# Fitting a minibinder to a LysR family regulator

Picture a cysteine on a helix, with a glycine, a valine and a phenylalanine close by. It sits in a largely nonpolar patch of our target, a bacterial LysR family transcriptional regulator, and our 93-residue helical minibinder is modelled against it. Every structure here is computed, and every effect comes from comparing predicted interfaces, with nothing measured.

The target: ARHMDTLKAIQVFVSIAQHGNLTKAAEHLNYSRAMVSRYLEHLEHTFSTRLFQRNTRKISLTPAGEKALLYCENILQQQQLLQELAAPEQHNGTIRFTCGLFLFELGVAECIRQFKRQHPHIQFDVYLTESTMD

The starting binder: SERLRELVRRQAPNINHAAAEEFFDFLRDFANLVVRAIRRYGADSEQGRAYREFYDLLLDLIELIVEEAMPDDPEVHEAFERLRRENERLLNQ

The two are predicted to dock like this:
Amino acid sequence: ARHMDTLKAIQVFVSIAQHGNLTKAAEHLNYSRAMVSRYLEHLEHTFSTRLFQRNTRKISLTPAGEKALLYCENILQQQQLLQELAAPEQHNGTIRFTCGLFLFELGVAECIRQFKRQHPHIQFDVYLTESTMD
Amino acid sequence: SERLRELVRRQAPNINHAAAEEFFDFLRDFANLVVRAIRRYGADSEQGRAYREFYDLLLDLIELIVEEAMPDDPEVHEAFERLRRENERLLNQ
């Protein structure tokens, strides 16, 4: 089984709390409903507590969920500040990113090749990692 | 494009659904980063228009992966259409 991303699970939790249901959170994040459910389950296991009440038609937070929401919102705010500091920088026409080798060869490299025919001044600085496939 | 389609179709049998979902997540994040760059430069600027072309190529790649590796997953198809609509909204602001 693949390791679940706790930071993504935090994003899912906050989105559910903000939107009031899993379907709207999935729509907001561009995830499937199943992925939203799995990330929430992952976070509840990580914290060893339930974050939402189970017995209501409407999504409502448990007391632990209310407290966790405050901390999770702060975590996401700090992540956003770091992303703004380390945001992709288009300096001197260079786009920098990290990509798995298989996905790069599947199509990202061809996208870059086609783009550079029209815009040869824009350079790409790609850090290739091992495949994300199991 | 025809070349991109050929590349994806040749590899599609080697892409299981879980891997395809990971590729979708990465490419969505990449497309969103490019959209933010377009907005920072200005969509009508020379740089913004150039990055819009790259964004369009990324969308083509996402669409091909969804169609060829996840053809029977309507939630992923809908997620892709939402991504396209949201980013078009942001680019037209």

That cysteine is the target's C111. All substitutions are in the binder, and each mutant is built on, and compared with, the best design so far.

## R3Q and E22Q

R3, in our first helix, forms a salt bridge with target E110, while E22, in the second, has no lasting contact. Computed binding goes down with the two glutamines. Q22 reaches target M133, but Q3 only grazes target E110 and Q114. Losing the charge pair may contribute, though contacts elsewhere change too.

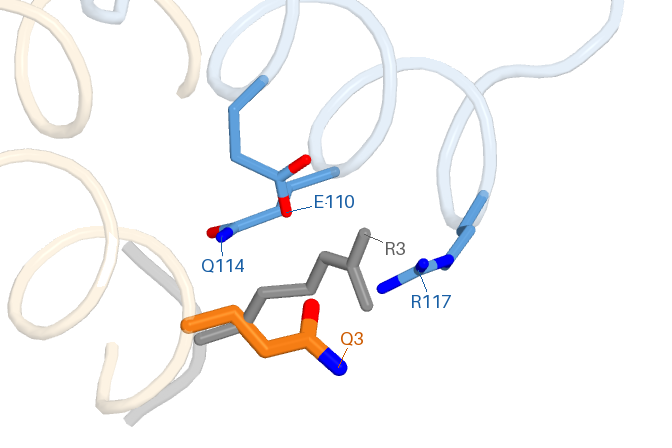
R3Q near target E110 and Q114, with the old side chain gray, the new one orange and target residues blue. Throughout, dashed lines are the polar contacts of just the one model drawn; the text counts only contacts that most of the models share.

## R3K and F23W

This mutant pairs a lysine at 3 with a change to F23, which lies against target F102, L103, L106 and M133. The combination is computed to be unfavorable, and no reliable binding arrangement emerges. Tryptophan may be too bulky, but we cannot separate its effect from the lysine's.

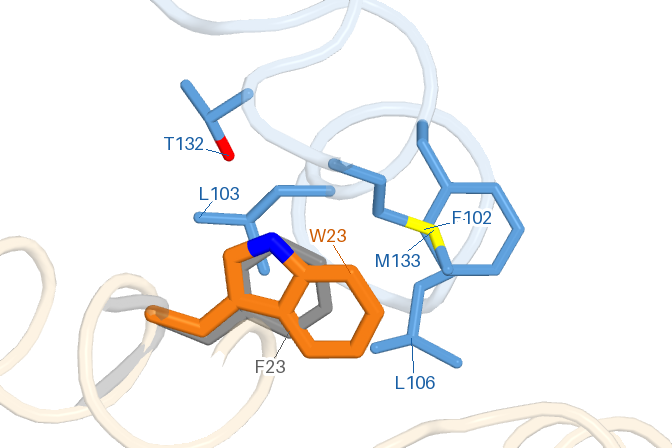
F23W laid onto the earlier design's pose, beside target F102, L103 and L106.

## F23I

Now we change only F23, in that same nonpolar patch. Again computed binding drops. Isoleucine keeps target F102, L103 and M133 but loses L106, suggesting that a smaller, branched side chain covers this surface less well than the ring.

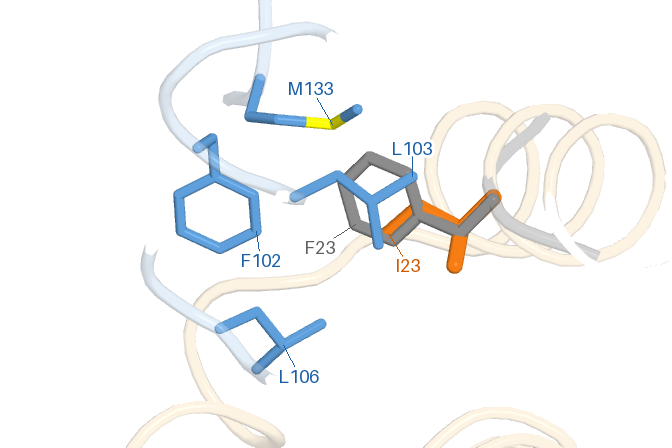
F23I with target F102, L103, L106 and M133, the old binder laid onto the new pose.

## R40M

R40, late in the second helix, just brushes target Q90. Methionine leaves computed binding about level. It meets target H91 while the binder loses contacts with target P88 and Q90, perhaps an even trade. We still hold the starting design.

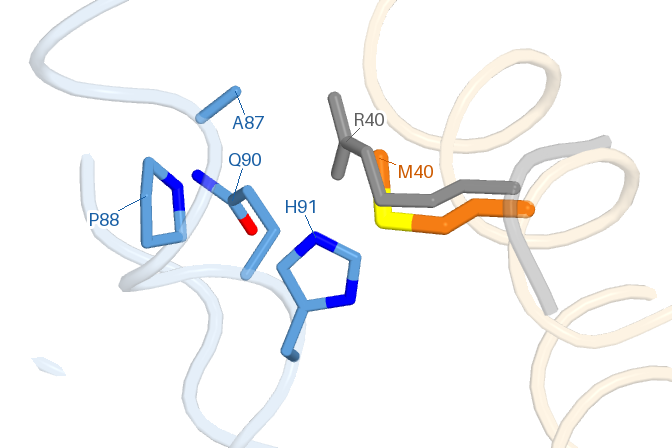
R40M near target P88, Q90 and H91.

## L61I and R82S

L61, in the third helix, nestles against target G107, V108 and C111; R82, in the fourth, has no steady partner. Computed binding falls sharply, and the complex cannot be placed with confidence. Isoleucine branches close to the backbone and may fit poorly beside the cysteine, although neither substitution is tried alone.

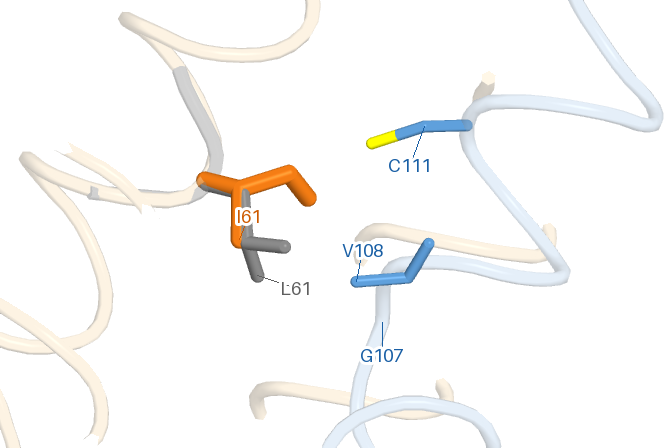
L61I laid onto the earlier design's pose, beside target G107, V108 and C111.

## A19Q and L33R

In the second helix, A19 touches target M133 and L33 touches target P88. This pair is computed to be favorable and gives us a new best design so far. The binder shifts: R33 hydrogen-bonds to the backbone of target R96, Q19 skims target M133 and D134, and binder F30 gains target I95. Binder R3 loses its salt bridge. Arginine's reach toward a strand backbone may help, but the credit belongs to the pair.

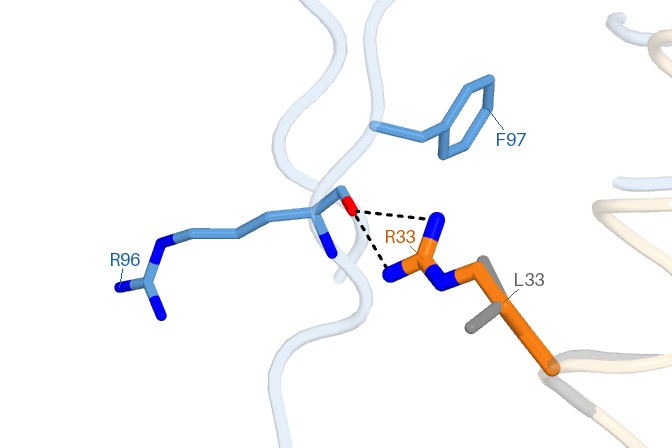
L33R with target R96 and F97, the old binder laid onto the new pose.

## E86F

E86, in the fourth helix, makes no consistent target contact. With phenylalanine, computed binding goes up, and we keep it. The ring settles against target V14, A17, Q18 and L69, probably burying nonpolar surface that suits glutamate poorly. Binder R36 also gains a salt bridge with target E73.

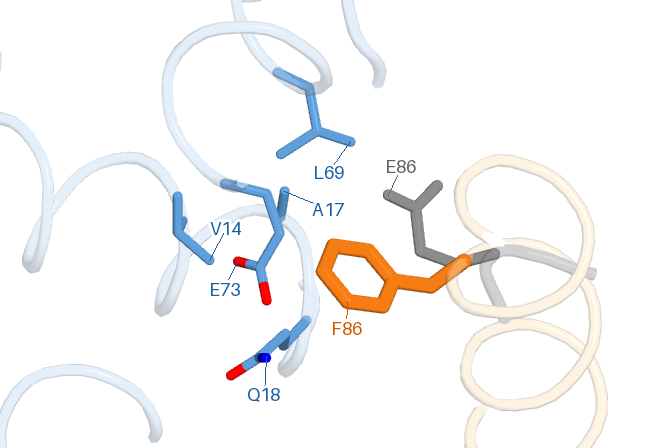
E86F with target V14, A17, Q18 and L69, the old binder laid onto the new pose.

## V8W and A37Q

V8, in the first helix, touches target L106, and A37, in the second, has no regular partner. The computed effect is roughly neutral, so neither is retained. W8 still touches only that leucine, while binder I65 loses it, and Q37 finds nothing steady. The extra bulk seems to add little.

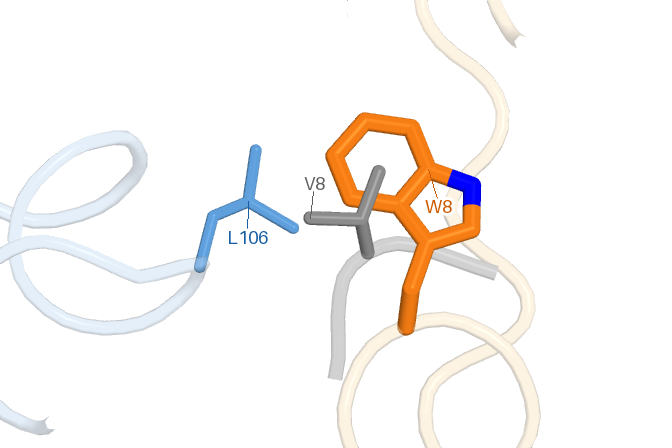
V8W beside target L106.

## R3E and Q11K

R3 now rests on target E110 without a salt bridge, and Q11 lies against target F102 and L106. Computed binding hardly moves, and we leave both behind. E3 puts like charge near target E110, while K11 trades target F102 for E105. With its bridge already gone, position 3 may have little to lose.

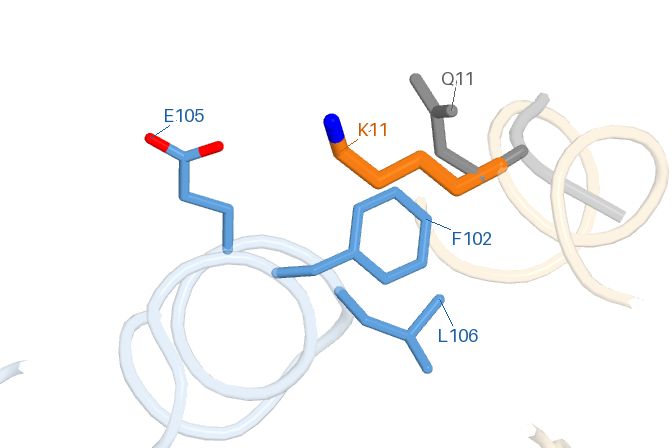
Q11K near target F102, E105 and L106.

## F23T and R40Y

Here F23 covers target F102, L103, L106 and T132, and R40 touches target L81 and pairs with E84. The mutant is computed to be unfavorable. T23 retains only target L103; Y40 touches target L81 and H91 but forfeits the salt bridge. Either loss could matter, and small, polar threonine seems ill suited to this patch.

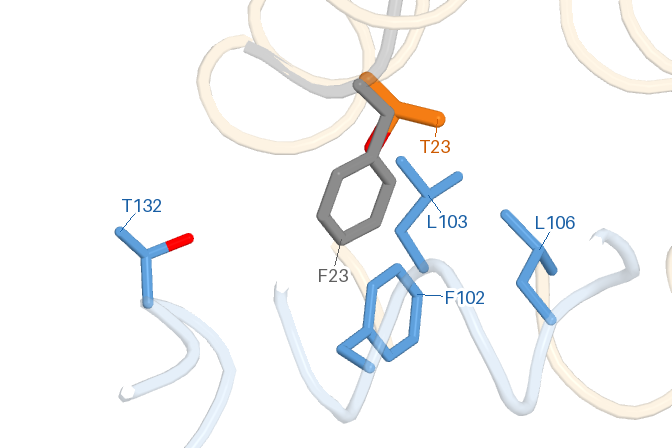
F23T beside target F102, L103, L106 and T132.

## L90R

L90, near the binder's end, leans on target E73. Arginine lowers computed binding. It forms a salt bridge with E73, but binder R36 loses its own bridge to that glutamate, and binder F86 slips off target A17. In this setting, the new charge pair may merely displace an existing one.

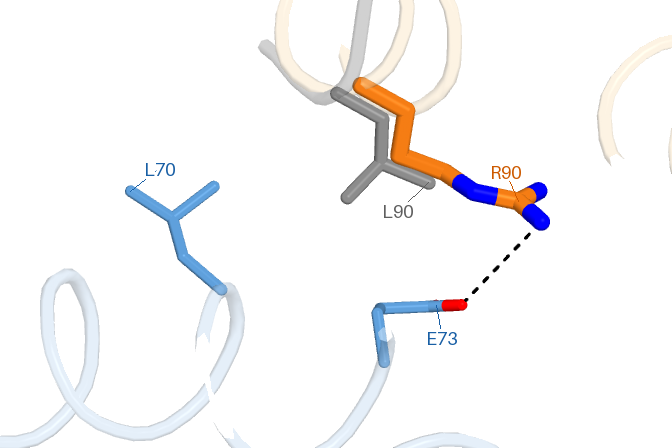
L90R near target L70 and E73.

## A37Q and L57M

A37 still has no regular partner, while L57, in the third helix, touches target C111, Q114 and F115. Up goes computed binding, and both substitutions carry forward. Q37 makes no steady contact and M57 keeps the same neighbors, so the contacts do not explain the gain. Flexible methionine might fit more snugly, but it is never tried alone.

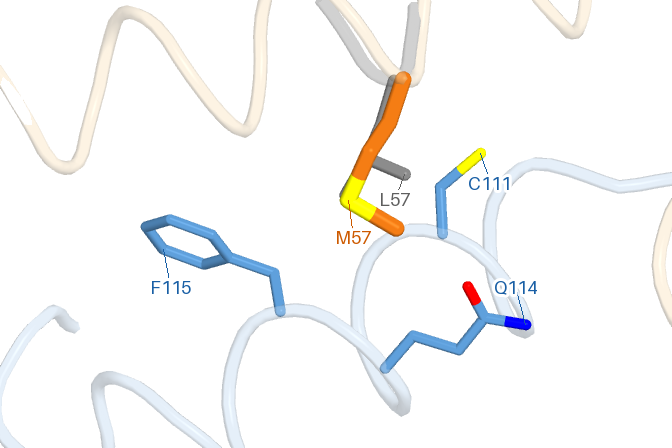
L57M against target C111, Q114 and F115.

## Q11E

We return to Q11, at the end of the first helix against target F102 and L106. Computed binding is essentially unchanged, and glutamine stays. Glutamate keeps both contacts, suggesting that this position tolerates a charge.

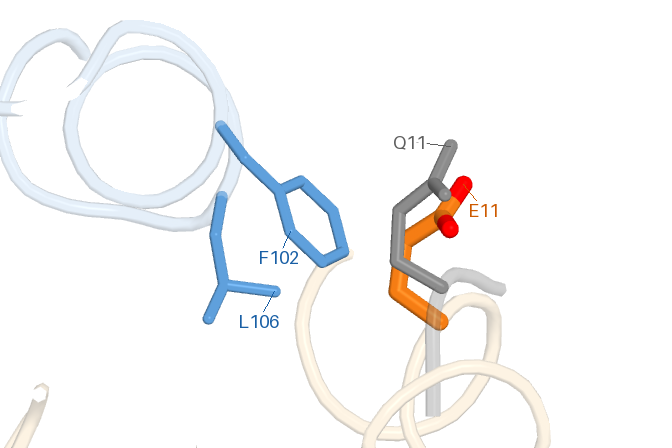
Q11E beside target F102 and L106.

## Q11R and Y41Q

This mutant changes the same Q11 along with Y41, which grazes target G93 from the second helix. Together they are computed to be unfavorable. R11 hydrogen-bonds to the backbone of target E105 but leaves F102, and Q41 has no lasting contact. Lysine at 11 also left F102 in a neutral mutant, so that loss is not a clear explanation.

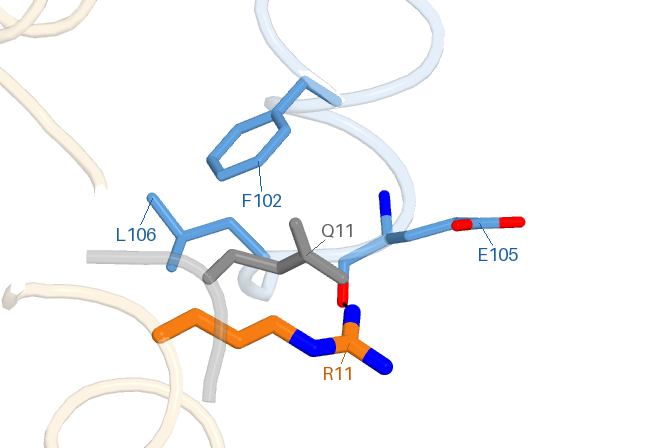
Q11R near target F102, E105 and L106.

## F23I and R82N

F23 sits on target F102, L103 and L106, and R82 now lies along target Q18, H19 and G20. We see computed binding decline. I23 keeps all three neighbors, whereas the shorter N82 scarcely reaches its own. Lost reach may matter, but isoleucine was also unfavorable alone.

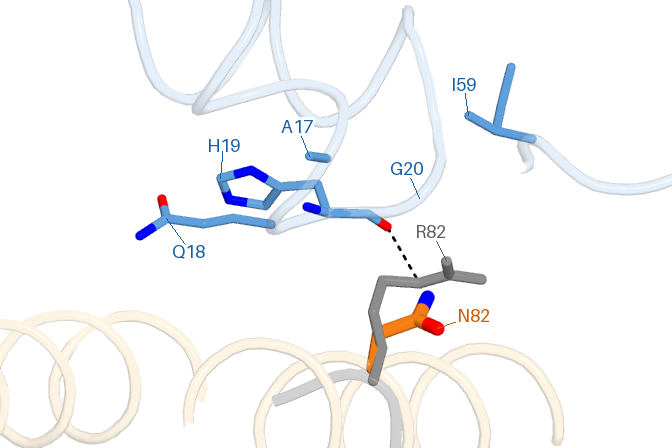
R82N near target Q18, H19 and G20.

## F30N and L90R

F30, midway along the second helix, contacts target I95 and F97, and L90 contacts target E73. The pair is computed to be favorable, and we adopt it. N30 only brushes target F97, but binder R33 now lies against it, and binder F26 gains target V108. R90 bridges to target E73, this time with no other bridge lost. Since L90R alone was unfavorable in an earlier design, its effect may depend on context, or removing the ring at 30 may let the helix settle differently.

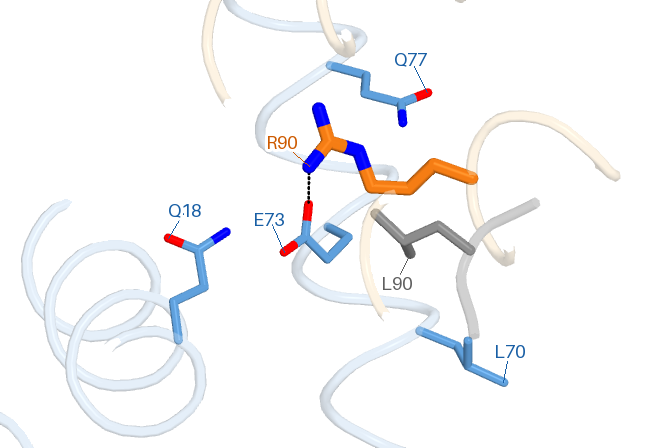
L90R near target Q18, L70, E73 and Q77.

## The resulting design

That mutant is our overall best, carrying A19Q, F30N, L33R, A37Q, L57M, E86F and L90R. Its modelled interface is confident, and its predicted binding is far better than at the start.

Its sequence: SERLRELVRRQAPNINHAQAEEFFDFLRDNANRVVRQIRRYGADSEQGRAYREFYDMLLDLIELIVEEAMPDDPEVHEAFERLRRFNERRLNQ

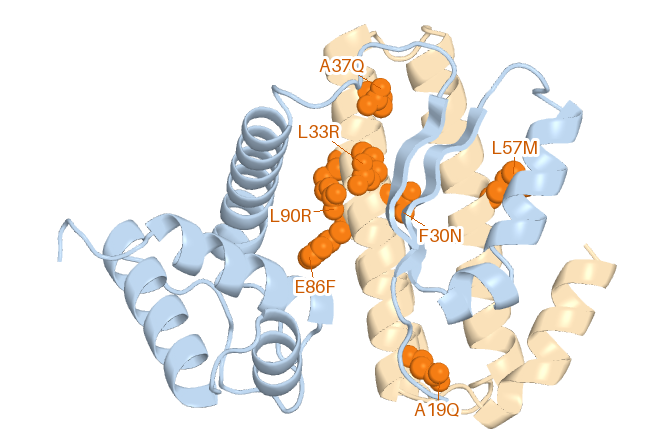
The whole final complex, target pale blue and binder pale orange, with side chains that differ from the start as orange spheres.

## What this target wants

The predictions favor a nonpolar core. Binder F54, M57 and L61 surround target C111, and binder F23 and F26 cover the patch around target L103. Phenylalanine is preferred at 23, where every mutant carrying a replacement lowers computed binding. A second aromatic anchor, binder F86 against target A17, Q18 and L69, is the one gain traced to a single substitution.

Around these, the predictions favor long polar side chains. In the final model, binder R3, R36 and R90 pair with target E110, E84 and E73, and binder Q37 hydrogen-bonds to target E89. Position 11 tolerates glutamate, and position 30 need not be aromatic.

They argue against shrinking the ring at 23 and, less certainly, against enlarging it, placing isoleucine at 61 or shortening R82. They also caution against adding a salt bridge that costs the binder one it already has.